A tryptophan, with a phenylalanine one helical turn away, marks the surface we study here. It belongs to our target, the DNA replication complex GINS protein PSF2 from Heterotrichida.

Target sequence: MENEITLPESEFFAENTKITIIPNFKHAGFQILSGFYGPLRPSVAIEVPLWLGVFLKRQQKCRIIPPAWMDLQVLKDKFEEERKKEEFSELDFYYMEVSSLLLAHAKEDIPNHVLICRLIQDLQDLRTSKIRNSLQKITVENLYANFKDIASIELQAIRRLLPATYDSIDYMRKTENND

Starting minibinder, 74 residues: SLSLEEKKERIAEKFLAAFAEARAAGKFSLVAIFDRMDFDDDFDDDDLDELLSYMVQKLQRQYLEAREAEEASR

Backbone model:
Amino acid sequence: MENEITLPESEFFAENTKITIIPNFKHAGFQILSGFYGPLRPSVAIEVPLWLGVFLKRQQKCRIIPPAWMDLQVLKDKFEEERKKEEFSELDFYYMEVSSLLLAHAKEDIPNHVLICRLIQDLQDLRTSKIRNSLQKITVENLYANFKDIASIELQAIRRLLPATYDSIDYMRKTENND
Amino acid sequence: SLSLEEKKERIAEKFLAAFAEARAAGKFSLVAIFDRMDFDDDFDDDDLDELLSYMVQKLQRQYLEAREAEEASR
């Protein structure tokens, strides 16, 4: 069991984000709590919740159009931008959850999916590194620094790291002040 | 051939079993539930809306419960 614990709410919310699909069948539509999605017409693009798009893709009833940010060149540019700044660059809040689902269930609809998968992992590693570096340098009063564009996966990582950072600050304060 | 109500019952049983399995594995997602389901060949496009609505209602109930718990803990 390699992966860290992902908040169940995070996966649920990510699956309700919108994705564009191109159906290959006709259907009057789906009336669900989050709204009405339809009618579906062959070859006519429509936005649906991600979970519905993945379900239809598994039934071989649509092609998924990846989000615009999930493009090889866009991700290369985003990684360089992320590398140059101390703060987070702007990125979809559920970028990891969305990309993981699409790479698992819709690879054939994602040009360059192998390279895209690697870039997304590299991007996550870089952003996680920023969290750890910032928390090692920041006092409790300055914990707000650089959280403007934090994504779901990084926010979950902060919850795990905060107790250790607090203990480190308290230890350093006690040794300096001989309290 | 199976009636619509019989299809709902069979899918509901598979959904509830898959839901329990996904929750035991710490997964809270419709896609994870679908991965654990083995759909019958009797599934057709005319039934899709009702079956999806049933599945979504189960997961959306969990979402509402999670939101209420979060608000109560503020």
């Amino acid at each position: 069991m390699e992966n860290e614990i992902t908040l169940p709410e995070s996966e649920f919310f990510a699956e309700n984000t919108k994705i564009t699909i191109i159906p290959n069948f006709k259907h009057a539509g789906f009336q669900i709590l989050s709204g009405f999605y339809g009618p579906l017409r062959p070859s006519v693009a429509i936005e649906v919740p991600l979970w519905l798009g993945v379900f239809l893709k598994r039934q071989q009833k649509c092609r998924i159009i990846p989000p615009a940010w999930m493009d090889l060149q866009v991700l290369k540019d985003k990684f360089e931008e992320e590398r140059k700044k101390e703060e987070f660059s702007e990125l979809d809040f559920y970028y990891m959850e969305v990309s993981s689902l699409l790479l698992a269930h819709a690879k054939e609809d994602i040009p360059n999916h192998v390279l895209i998968c690697r870039l997304i992992q590299d991007l996550q590693d870089l952003r996680t590194s920023k969290i750890r570096n910032s928390l090692q340098k920041i006092t409790v009063e300055n914990l707000y620094a650089n959280f403007k564009d934090i994504a779901s996966i990084e926010l979950q990582a902060i919850r795990r790291l905060l107790p250790a950072t607090y203990d480190s600050i308290d230890y350093m304060r006690k040794t300096e002040n001989n309290d | 051939s199976l009636s619509l109500e019989e299809k709902k019952e069979r899918i509901a049983e598979k959904f509830l079993a898959a839901f329990a399995e996904a929750r035991a594995a710490g997964k809270f997602s419709l896609v994870a539930i679908f991965d654990r389901m083995d759909f019958d060949d009797d599934f057709d496009d005319d039934d899709l809306d009702e079956l999806l609505s049933y599945m979504v209602q189960k997961l959306q109930r969990q979402y509402l419960e999670a939101r209420e718990a979060e608000e109560a803990s503020r």

All structures and changes in binding described here are computed, and none is measured in the lab. The starting design, our current lead, cannot be placed on the target with confidence.

Round 1. Predicted binding under F43L/L52R, in a binder loop and helix 3 respectively, is impaired. The pair removes an aromatic ring and replaces a hydrocarbon side chain with a charged one, but neither design docks reliably, so contacts cannot explain the result.

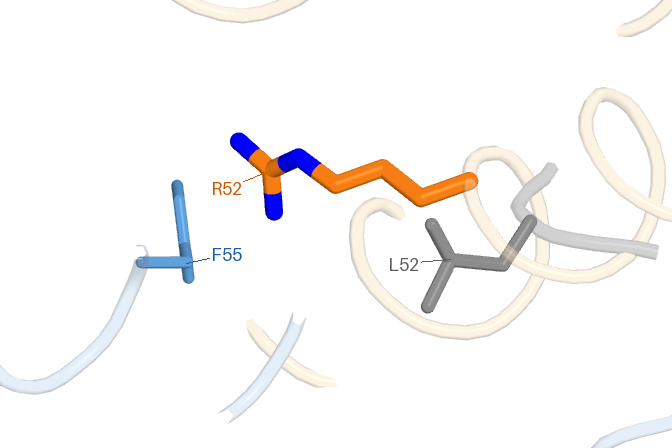
L52R near target F55, with the old binder laid onto the new pose, the old side chain gray, the new one orange and target residues blue. The close-ups each come from a single predicted structure, whose polar contacts are dashed; only those that persist from model to model count as bonds in the text.

Round 2. Introducing F34A/R67M, in helices 2 and 3, is expected to lower binding. Again there is no dependable complex to interpret, and we keep the starting design.

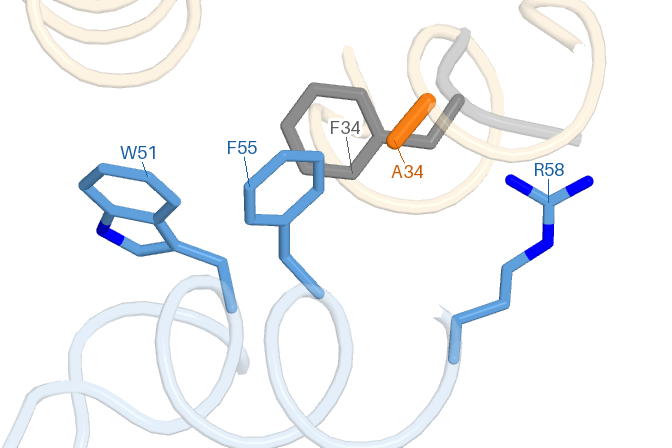
F34A beside target W51, F55 and R58.

Round 3. The modeled complex suggests that K27R, versus the current lead, tightens binding. The binder now has a credible pose, in which this loop arginine lies against target E11 and forms a salt bridge. Lysine is also positive, so arginine's broader, hydrogen-bonding tip may make the difference. K27R is carried forward.

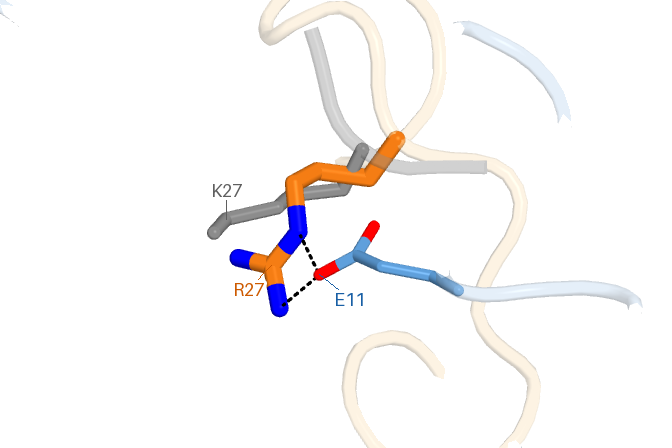
K27R beside target E11.

Round 4. F34L weakens predicted binding. Binder F34 rests against target W51 and F55, and its backbone hydrogen-bonds to target R58. Leucine keeps only the F55 contact, probably because it is too small to span this aromatic patch.

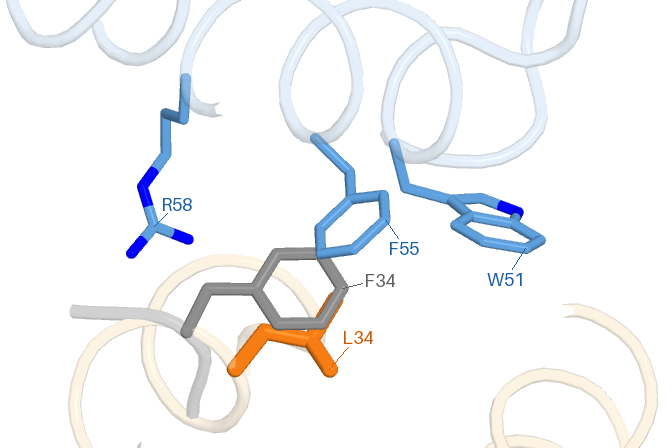
F34L with target W51, F55 and R58.

Round 5. Computed binding under R27M/R67M is impaired. Methionine at binder position 27 gives up the salt bridge to target E11, while position 67 loses only a glancing touch on target E9 and F13. The bridge is a plausible cause, but the edits come together and other contacts shift, with binder F39 leaving target F55.

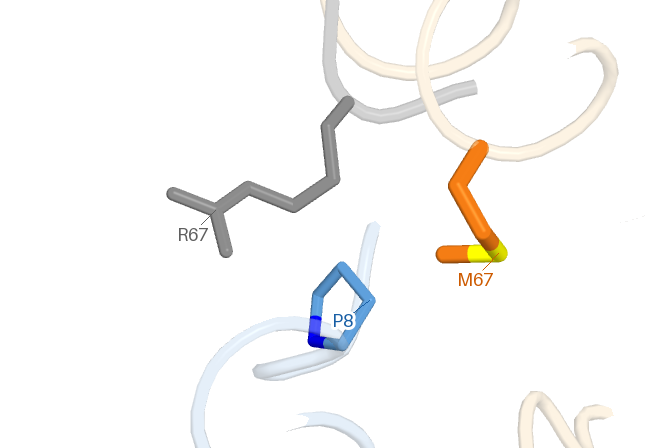
R67M near target P8, with the old binder overlaid on the new pose.

Round 6. Introducing R27K/Y63T is predicted to lower binding sharply. In the current lead, Y63 of helix 3 lies against target E9, F12 and F13; the variant has no reliable placement. We cannot simply blame the missing ring, because the starting design, with the same K27, also lacks one.

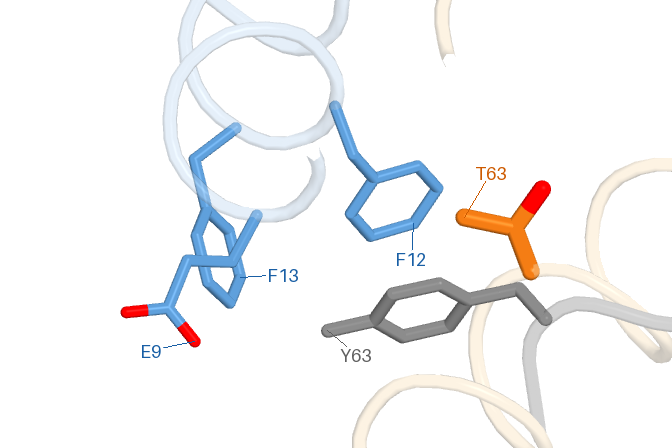
Y63T with target E9, F12 and F13.

Round 7. Modeling suggests that F43Y/D45N loosens binding. The loop tyrosine sits against target Q59, which phenylalanine only grazes, but neutral N45 in helix 3 loses the salt bridge to target K61. That loss may outweigh the added packing.

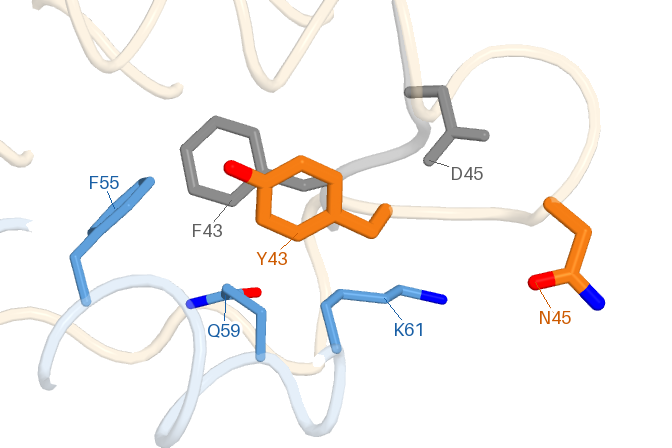
F43Y/D45N with target F55, Q59 and K61.

Round 8. F28L/L52M weakens modeled binding. Binder loop residue F28 covers target P8 and F12 and shares a backbone hydrogen bond with the latter; leucine loses that bond and only brushes them. Binder M52 reaches target F25, L56 and K61 but leaves F55. Either loss could matter.

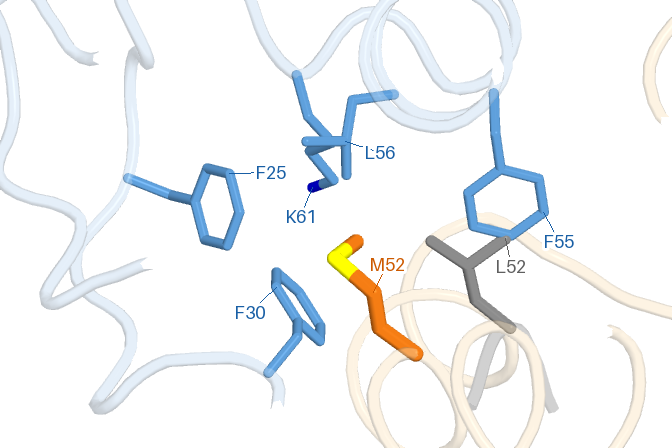
L52M among target F25, F30, F55, L56 and K61, with the old binder overlaid on the new pose.

Round 9. Predicted binding under L52K is severely impaired. Binder L52 nestles against target F30 and F55, and with lysine there the pose becomes uncertain. This single edit suggests that a charge is costly against those rings, where it would have to shed its surrounding water.

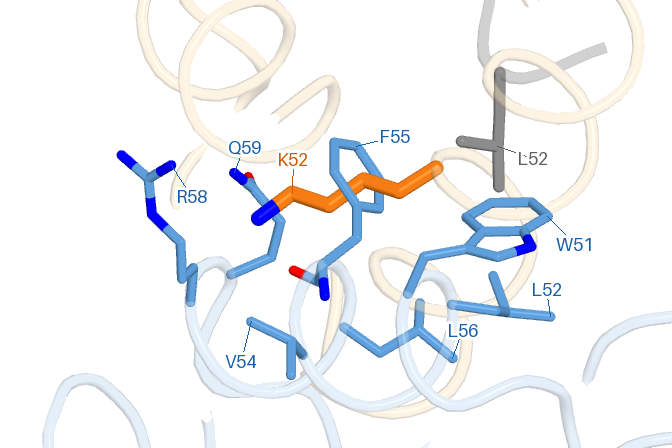
L52K laid onto the earlier pose, near target W51, F55, L56 and Q59.

Round 10. Introducing V31K/D40Y is expected to lower binding greatly. V31, in binder helix 2, fits among target E15, W51, V54, L101 and H105, whereas binder loop residue D40 makes no lasting contact. The variant no longer docks convincingly. A long, charged lysine in valine's niche is the likelier cause, though it is not tested alone.

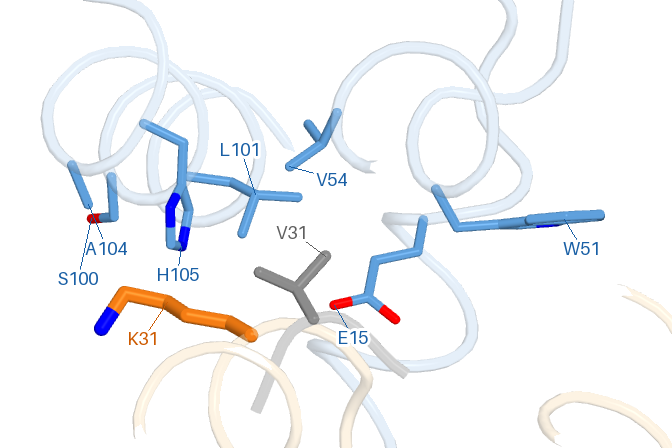
V31K among target E15, W51, V54, L101 and H105.

Round 11. The modeled complex suggests that L48G/L52F, both in helix 3, loosens binding. Glycine gives up leucine's contact with target K61, while phenylalanine keeps target F30 and F55 and adds L56, Q59 and K61. Wider contact is no guarantee of improvement: glycine may destabilize the helix, or the ring may fit awkwardly. The current lead still carries only K27R.

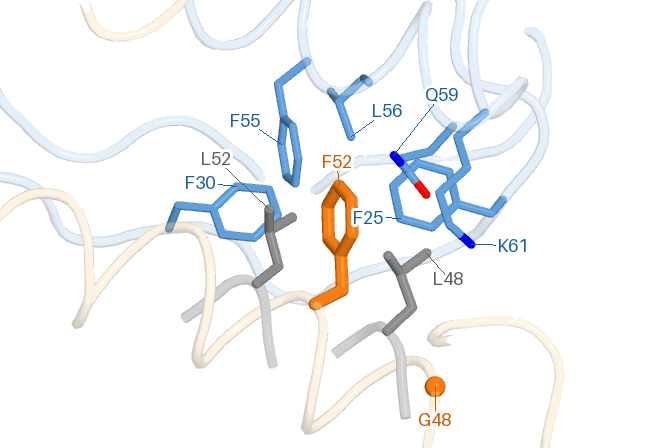
L48G/L52F with target F30, F55, L56, Q59 and K61, the old binder overlaid on the new pose.

Round 12. F34Q/Q60E greatly improves predicted binding. Binder Q34 retains contact with target F55 and R58 and hydrogen-bonds to the backbone of target W51 and F55, which the side chains of phenylalanine, leucine and alanine cannot do. In helix 3, position 60 moves from target F12 to I32, L33 and W51, and the glutamate hydrogen-bonds to the target's L33 and S34 backbone and the S34 side chain.

Both edits appear to satisfy polar groups beside a hydrophobic patch, and we cannot divide the credit. Both join the current lead.

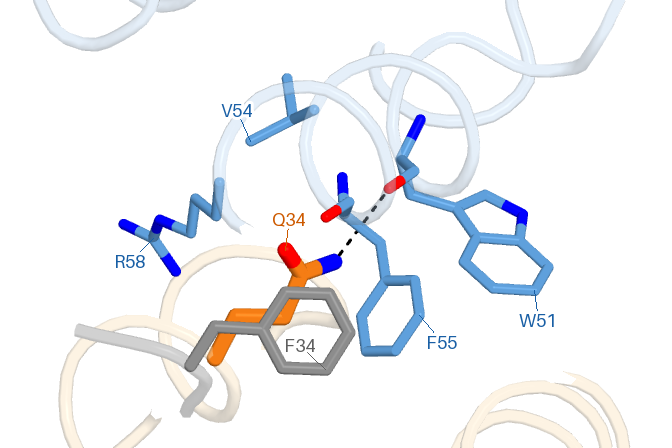
F34Q with target W51, V54, F55 and R58.

Round 13. Computed binding under L30E is strongly impaired. L30, in binder helix 2, lies against target F12 and W51, with its backbone hydrogen-bonded to target E15. Glutamate holds none of these contacts, and binder V31 and L64 lose target H105 and F12 respectively. This aromatic surface probably offers a carboxylate too little in exchange for water.

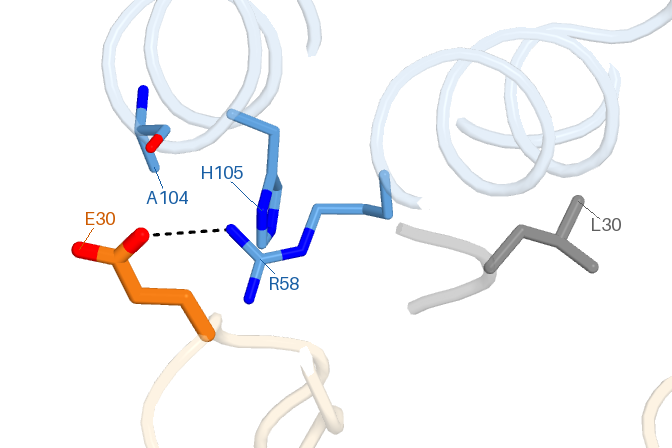
L30E with target R58, A104 and H105, the old binder overlaid on the new pose.

Round 14. Introducing V31Y/M55W is predicted to lower binding steeply. In the current lead, V31 sits among target E15, W51, L101 and H105, and M55 of helix 3 touches target F55. With both enlarged, no trustworthy pose remains. Crowding is a reasonable inference, at either position or both.

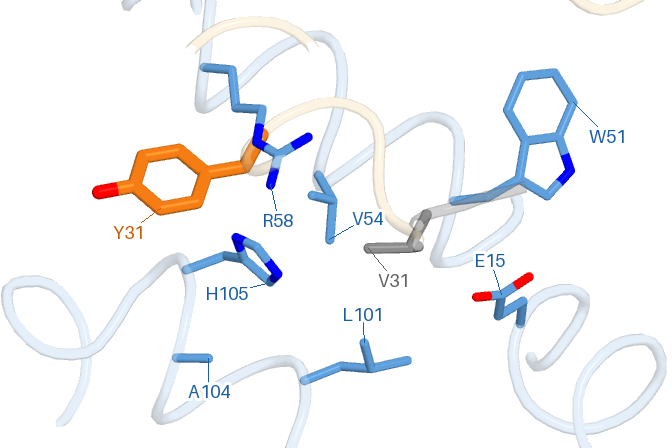
V31Y laid onto the earlier pose, among target E15, W51, L101 and H105.

Round 15. Modeling suggests that L48E/S53T, versus the current lead, tightens binding. In helix 3, E48 turns a marginal touch on target K61 into a salt bridge, and T53 keeps serine's hydrogen bond to target H27. Binder L52 also gains contact with target F30, L56 and K61, although binder R27 loses its bridge to target E11. The new charge pair may drive the gain, but neither edit is isolated. Both are kept.

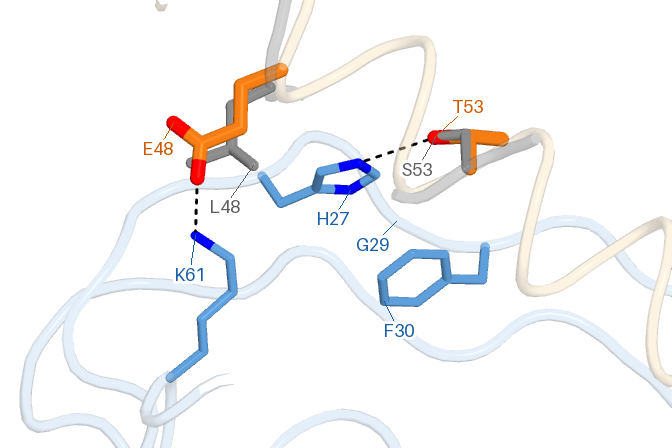
L48E/S53T with target H27, G29, F30 and K61.

The best design overall is therefore K27R/F34Q/L48E/S53T/Q60E, with a confidently modeled interface and far better predicted binding than the start.

Final sequence: SLSLEEKKERIAEKFLAAFAEARAAGRFSLVAIQDRMDFDDDFDDDDEDELLTYMVQKLERQYLEAREAEEASR

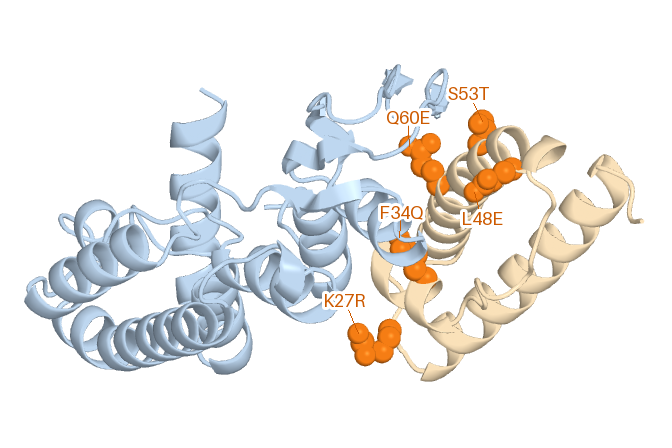
The whole final complex, with the target pale blue, the binder pale orange and side chains that differ from the start as orange spheres.

What does this target want? The predictions favor moderately sized hydrophobic side chains around its W51 and F55: binder L30 against target F12 and W51, compact binder V31 beside target W51, L101 and H105, and binder L52 against target F30 and F55. Binder M55, V56 and L59 complete this surface, though the latter two are never varied.

Around that core, the predictions favor matched polar partners, with the caution that these arrive in paired edits. Binder Q34 and E60 hydrogen-bond to the target backbone, an acid at binder position 48 meets target K61, and a hydroxyl at 53 meets target H27. Arginine is favored over lysine at binder position 27, although its salt bridge is absent from the final model.

The clearest things to avoid are glutamate at binder position 30, lysine at 52 and leucine at 34, each unfavorable on its own. Paired edits also argue, less directly, against long or bulky side chains at 31 and against giving up salt bridges to the target for neutral residues.